# Designing a nanobody against acyl carrier protein

The target, a bacterial acyl carrier protein: MPRLKEKKIMREKIISILSELRPEFDFSEPVNFIEEGMLDSFDIVTLVDTLDTEYDIVIDGIDIIPENFDSLDSIVRLLQKNGVNE

The starting binder, a nanobody (VHH): QVQLVESGGGLVQAGGSLRLSCAASGFTSGVWRMEWYRQAPGKEREGVAEINKSGHGTRYADSVKGRFTISRDNAKNTVYLQMNSLKPEDTAVYYCNVIMLISFGDFENYWGQGTQVTVSA

A model of the two together, with the target as the first chain:
Amino acid sequence: MPRLKEKKIMREKIISILSELRPEFDFSEPVNFIEEGMLDSFDIVTLVDTLDTEYDIVIDGIDIIPENFDSLDSIVRLLQKNGVNE
Amino acid sequence: QVQLVESGGGLVQAGGSLRLSCAASGFTSGVWRMEWYRQAPGKEREGVAEINKSGHGTRYADSVKGRFTISRDNAKNTVYLQMNSLKPEDTAVYYCNVIMLISFGDFENYWGQGTQVTVSA
């Protein structure tokens, strides 16, 4: 079971990354980021590149789908799939 | 336009080493991912190694782990494949591939011409 402190730090880091991309939106809100139009195609490209670089991973192209980027929880699960435990 | 120039292929005896290079040009900004694929006669093309934009995230096919190392030089926009402990089953045409992500599920792939690697028993 991952520690709540470490999971909270990961969520805060993801919010920071998203807020740099689109400072006009509040990514701490429990909404679907994709359905609400908060991220466009350029944002997804930048986000994937940033996550790859930040965590030294290669997110599989098959996983670059809306369901994996539509919330903080989805992004956390994607990172965990790629070996990021913190 | 996008150009990929591969080099370093050749004939080598089993147990030997080769180093492949692929220089990429014509991209407007940094290449998102660089990869090596290979295709043996009568077989489907298969992925060998991938490297992320920073050069620190890598992924390898199980058949080459521990023997092959992918690296990149972002100043030269060049990817390398160091192939050690080569086996006859590594014989294939090796292709450099550049992947640009466009959107969800939408990628552009640019392929080099391929370079032949032949490993004799």

The site combines helical residues, including the target's I44, V45, V48, D49 and D52, with loop residues such as V58, D60 and I64. The binder's CDR3 covers the hydrophobic part, while R33 in CDR1 and K53 and R59 in CDR2 form salt bridges with the target's D52, D49 and D60, respectively. Numbering is sequential along each chain and follows no antibody scheme.

All structures and binding outcomes here are computed, and none has been measured. Each round mutates the reference, meaning the best design so far, which is initially the starting binder.

## Round 1: position 50

The mutation is E to V at position 50, in CDR2, where the glutamate packs against the target's V58. The resulting binder is predicted to hold the target more loosely than the reference.

The variant has no reliable modelled pose. Valine is short and branched, and may not reach V58 as a longer side chain does.

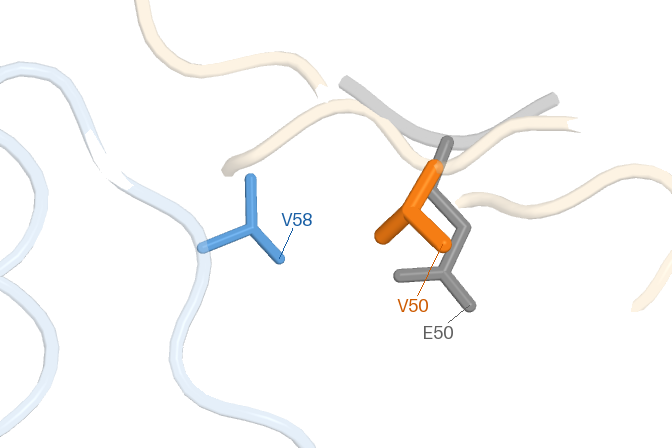
E to V at position 50 beside the target's V58, with the old side chain gray, the new one orange and target residues blue. Each close-up shows one of several predicted models, with close polar atoms joined by dashes; the text follows the consensus of the predictions, so the two can differ.

## Round 2: positions 104 and 105

CDR3 takes F to L at position 104 and G to I at position 105. F104 sits among the target's I34, I44, I64, I65, P66 and F69, while G105 makes a backbone hydrogen bond with I64. Under these mutations, predicted affinity moves sharply downward.

No dependable pose emerges. Leucine may underfill the space around the ring, or isoleucine may strain the loop; the pairing leaves both possible.

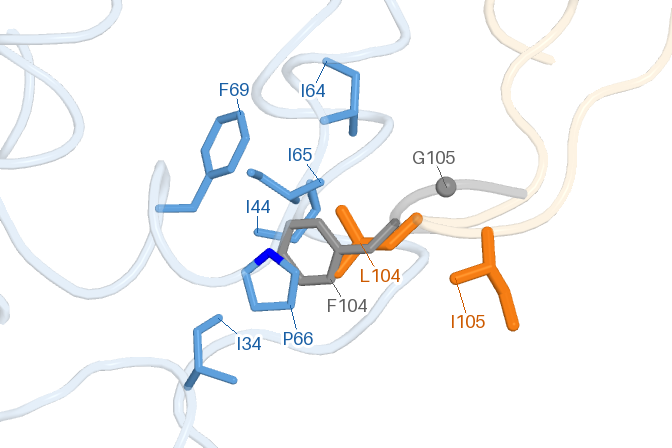
F to L at position 104 and G to I at position 105, with the target's I34, I44, I64, I65, P66 and F69.

## Round 3: positions 54 and 107

S to L at position 54 comes with F to P at position 107. S54, in CDR2, rests on the target's T53, and F107, in CDR3, lies against G61 and I64. For this variant, the computed strength of binding shrinks greatly.

Its placement is uncertain. Proline removes an aromatic surface and restricts the backbone, which could distort CDR3, though the leucine may also contribute.

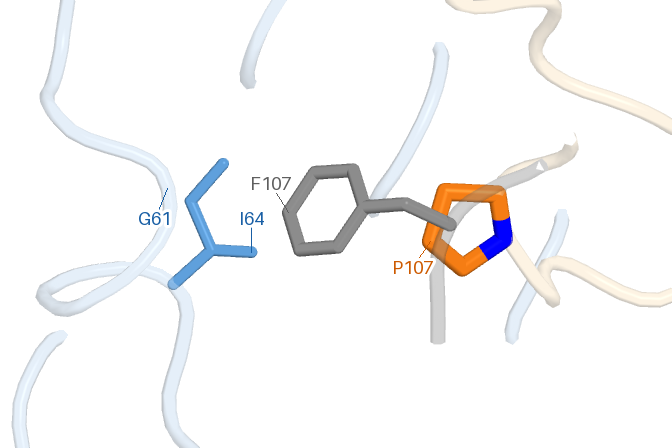
F to P at position 107, laid onto the reference pose beside the target's G61 and I64.

## Round 4: positions 52 and 101

The mutations are N to S at position 52 and L to V at position 101. N52 hydrogen-bonds to the backbone of the target's D52 and I57, and L101 packs against V45, V48 and I64. The result is a far looser predicted binder than the reference.

The complex cannot be modelled with confidence. Both replacements are shorter, so either might fall short of its partners.

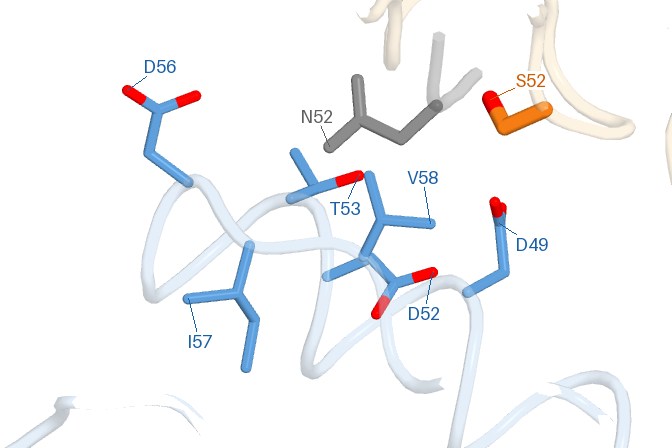
N to S at position 52, with the target's D49, D52, T53, D56, I57 and V58.

## Round 5: position 104

F to R at position 104 replaces the ring nestled among the target's I34, I44, P66, F69 and their neighbours. Under this mutation, expected affinity drops steeply.

No trustworthy pose is found. This lone change points to F104 as an anchor, probably because a charged group is costly to bury among hydrophobic side chains.

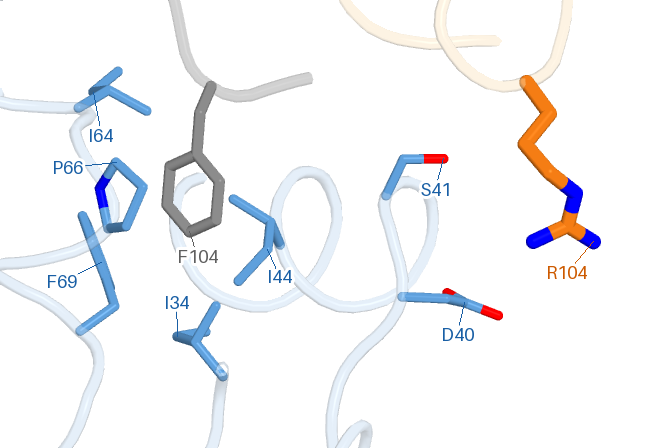
F to R at position 104, laid onto the reference pose among target residues including I34, I44, I64, P66 and F69.

## Round 6: positions 102 and 104

I to L at position 102 accompanies F to G at position 104. I102 only grazes the target's S41 and V45, whereas F104 occupies the hydrophobic pocket. For this pair, predicted binding weakens greatly.

The pose is unresolved. Glycine would leave the pocket empty, a likelier cause than the conservative swap at 102, although neither is tested alone.

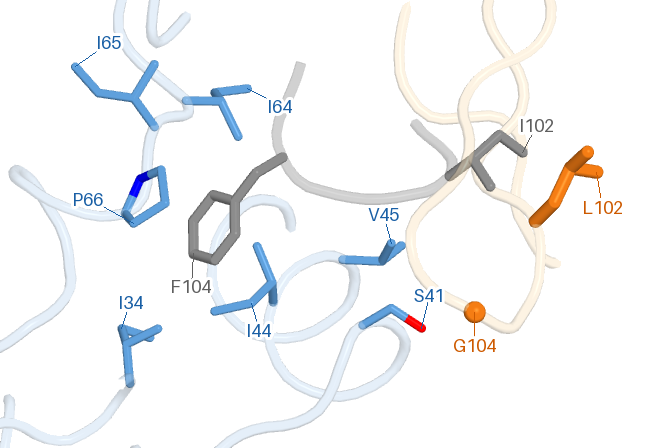
I to L at position 102 and F to G at position 104, laid onto the reference pose near the target's S41, I44, V45, I64 and P66.

## Round 7: position 105

The mutation is G to Q at position 105, where glycine contributes a backbone hydrogen bond with the target's I64. The resulting design is predicted to bind more tightly and becomes the reference.

Q105 keeps that bond, adds hydrogen bonds to the backbone of the target's G61 and I64, and packs against I65. Its amide seems well suited to the exposed backbone of this stretch.

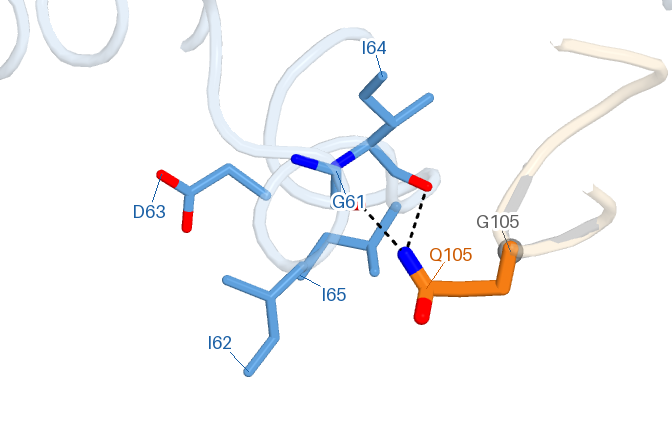
G to Q at position 105, with the target's G61 through I65.

## Round 8: positions 53 and 100

K to T at position 53 is paired with M to R at position 100. K53 forms a salt bridge with the target's D49, and M100, in CDR3, has no persistent target contact. Under these mutations, computed affinity moves upward, and both are carried forward.

The binder's T53 hydrogen-bonds to D49, while R100 still makes no lasting contact. A compact hydroxyl may suit D49, or arginine may help through general attraction to an acidic surface. The contacts do not settle which matters.

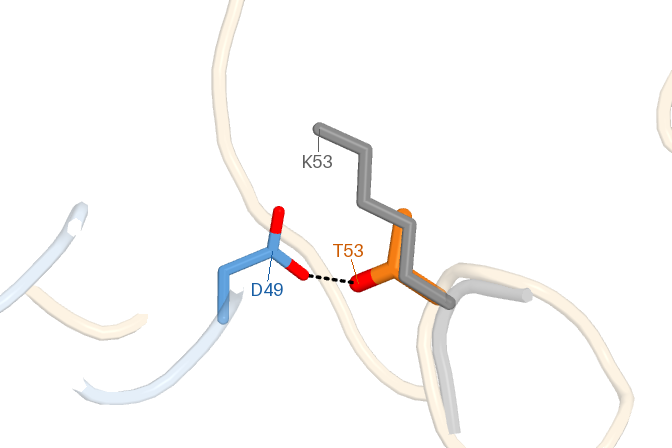
K to T at position 53, beside the target's D49.

## Round 9: positions 50 and 104

This round combines E to V at position 50 with F to V at position 104. E50 leans on the target's V58, and F104 fills the pocket. For this variant, the expected strength of binding shrinks markedly.

No credible pose results. Valine at 50 is already unfavorable alone in round 1, and a small side chain at 104 probably compounds the loss.

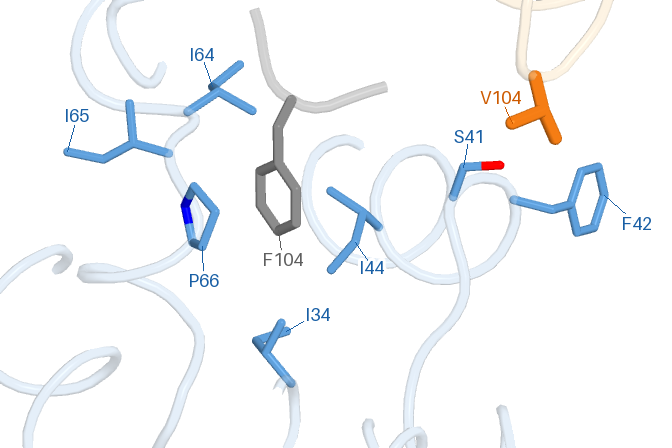
F to V at position 104, laid onto the reference pose near target residues including I34, I44, I64 and P66.

## Round 10: position 101

The mutation is L to Y at position 101, where leucine contacts the target's V45, V48 and I64. The resulting binder is predicted to be much looser than the reference.

Y101 packs on G61 and I64 but loses V45 and V48, while the binder's R33 gains contact with the target's I59. The ring is probably too bulky to sit against the helix as leucine does.

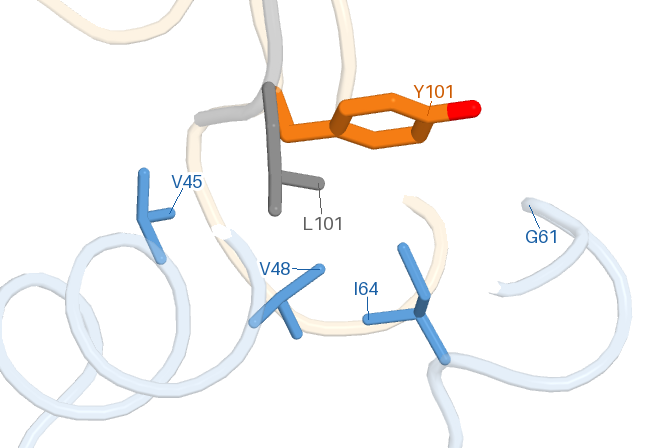
L to Y at position 101, with the target's V45, V48, G61 and I64.

## Round 11: positions 50 and 52

CDR2 takes E to M at position 50 and N to Y at position 52. E50 touches the target's V58, while N52 packs on D52 and hydrogen-bonds to the backbone of D52 and I57. Under this pair, predicted affinity falls a long way.

The binder has no well-defined placement. Tyrosine may be unable to reproduce the close bonds of the small amide, but methionine's share is unknown.

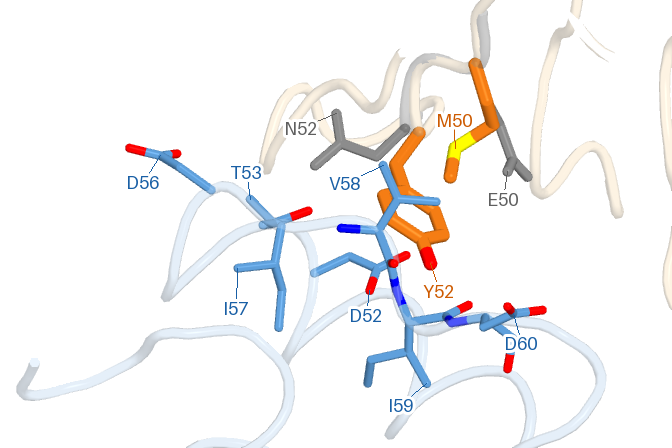
E to M at position 50 and N to Y at position 52, laid onto the reference pose near the target's D52, I57, V58 and D60.

## Round 12: positions 104 and 107

F to I at position 104 comes with F to Y at position 107. The former ring occupies the pocket, and the latter rests on the target's G61 and I64. For this variant, computed binding weakens.

I104 touches the target's S41, I44 and P66 but misses I34, I64, I65 and F69, and Y107 makes no stable contact. The binder's S103 picks up S41 and F42, but L101 loses V48 and I64, and Q105 loses its bond to G61. Together the mutations appear to shift CDR3 into a shallower fit.

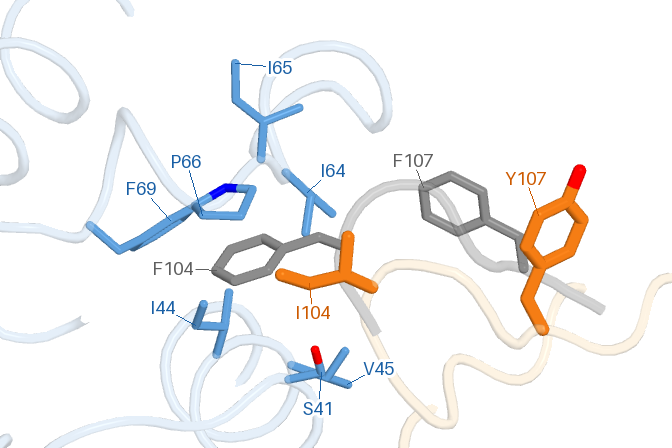
F to I at position 104 and F to Y at position 107, with target residues including S41, I44, I64, P66 and F69.

## Round 13: position 54

The mutation is S to L at position 54, where serine now only brushes the target's T53. The result is a looser predicted binder than the reference.

L54 does pack against that threonine, so the contacts do not explain the decline. Added contact need not improve a design.

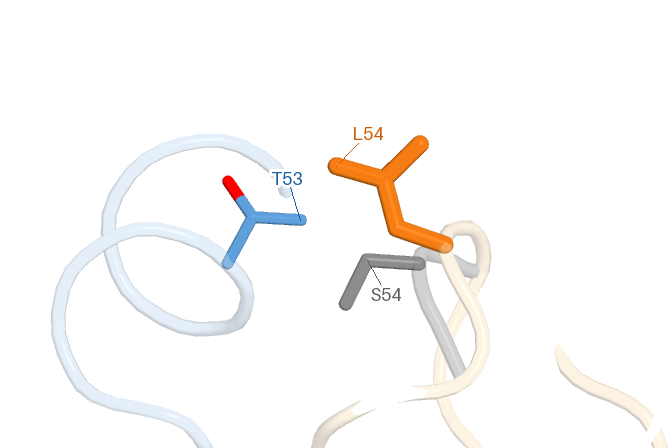
S to L at position 54, beside the target's T53.

## Round 14: positions 52 and 54

N to K at position 52 joins S to H at position 54. N52 bonds to the backbone of the target's D52 and I57, and S54 lightly touches the target's T53. Under these mutations, expected affinity moves far downward.

K52 forms salt bridges with the target's D49 and D52, hydrogen-bonds to its T53 and D49 backbone, and packs on D52 and V58. H54 bonds to D49, and Q105 to the backbone of I62. However, asparagine's backbone bonds disappear, as does the bond from the binder's T53 to D49. The original network may fit better than its more highly charged replacement.

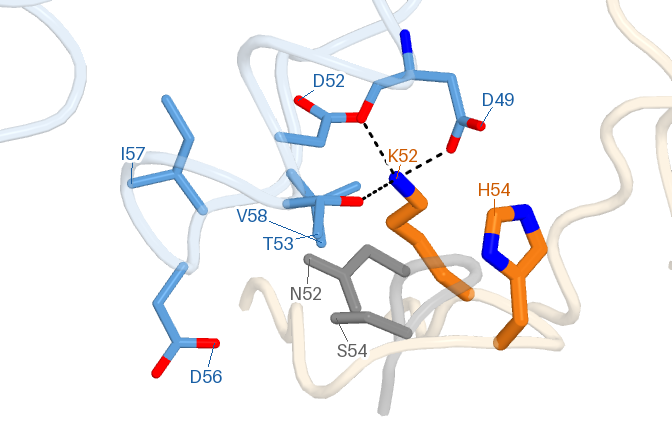
N to K at position 52 and S to H at position 54, with the target's D49, D52, T53, D56, I57 and V58.

## Round 15: positions 54 and 105

S to L at position 54 is combined with Q to W at position 105. S54 skims the target's T53, while Q105 bonds to the backbone of G61 and I64 and packs on I65. For this variant, the predicted strength of binding shrinks severely.

No convincing pose is obtained. The decline exceeds that of L54 alone, suggesting that bulky tryptophan cannot stand in for glutamine's amide.

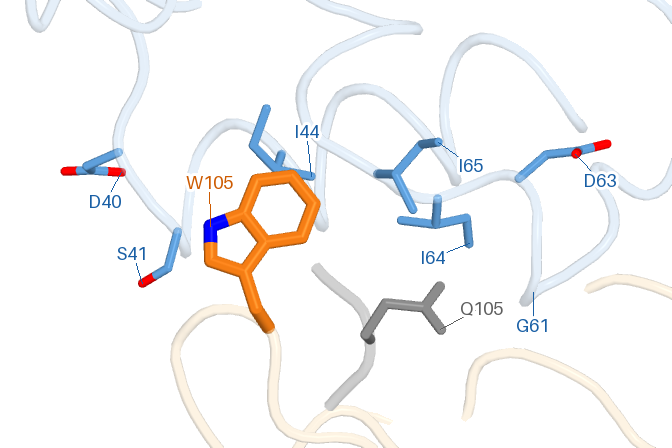
Q to W at position 105, laid onto the reference pose near target residues including G61, D63, I64 and I65.

## Round 16: positions 50 and 103

The mutations are E to K at position 50 and S to D at position 103. E50 packs on the target's V58, and S103, in CDR3, makes glancing contact with S41 and V45. The resulting binder is predicted to be tighter than the reference, and both mutations are kept.

K50 retains V58 and adds a salt bridge with the target's D60. D103 packs on S41, and the binder's R59 gains a hydrogen bond to the target's N82. Reversing the charge near D60 is a plausible reason, though neither mutation is isolated.

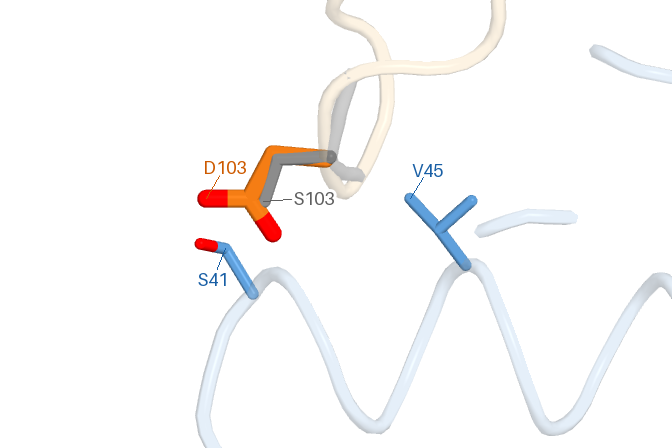
S to D at position 103, with the target's S41 and V45.

## The final design

The best design overall comes from round 16: QVQLVESGGGLVQAGGSLRLSCAASGFTSGVWRMEWYRQAPGKEREGVAKINTSGHGTRYADSVKGRFTISRDNAKNTVYLQMNSLKPEDTAVYYCNVIRLIDFQDFENYWGQGTQVTVSA

It differs from the start by K50, T53, R100, D103 and Q105. Its interface is modelled with confidence, and its predicted binding is far better than the starting binder's.

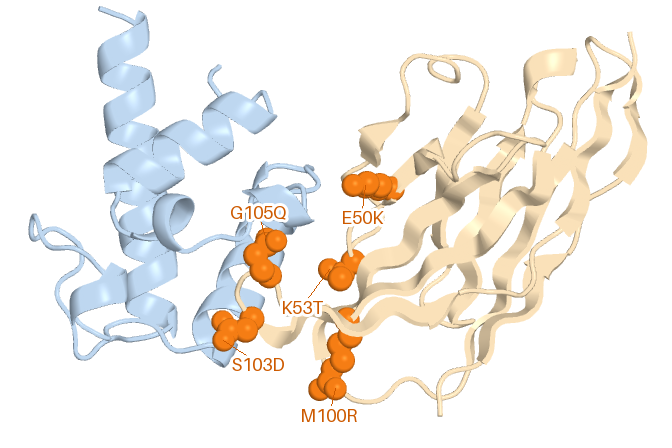
The whole final complex, with the target pale blue, the binder pale orange and side chains that differ from the start as orange spheres.

## What this target wants

The predictions favor a close hydrophobic fit from CDR3. Phenylalanine at binder position 104 fills the pocket around the target's I34, I44 and F69, and leucine at 101 fits against V45, V48 and I64. Glutamine at 105 bonds to the target's backbone at G61 and I64. Phenylalanine at 107 covers those same residues, though it is only ever changed alongside another position.

On the polar side, the favored design keeps the binder's R33 against the target's D52, R59 against D60, and the small amide of N52 against the backbone. It adds lysine at 50 near D60 and threonine at 53 near D49, each supported only as part of a pair.

The predictions argue against arginine at 104, tyrosine at 101, valine at 50 and leucine at 54, each unfavorable alone. Paired mutations also caution against smaller side chains at 104, replacing N52, and tryptophan at 105. Added bulk or salt bridges appear to be poor trades when they displace existing packing and backbone hydrogen bonds.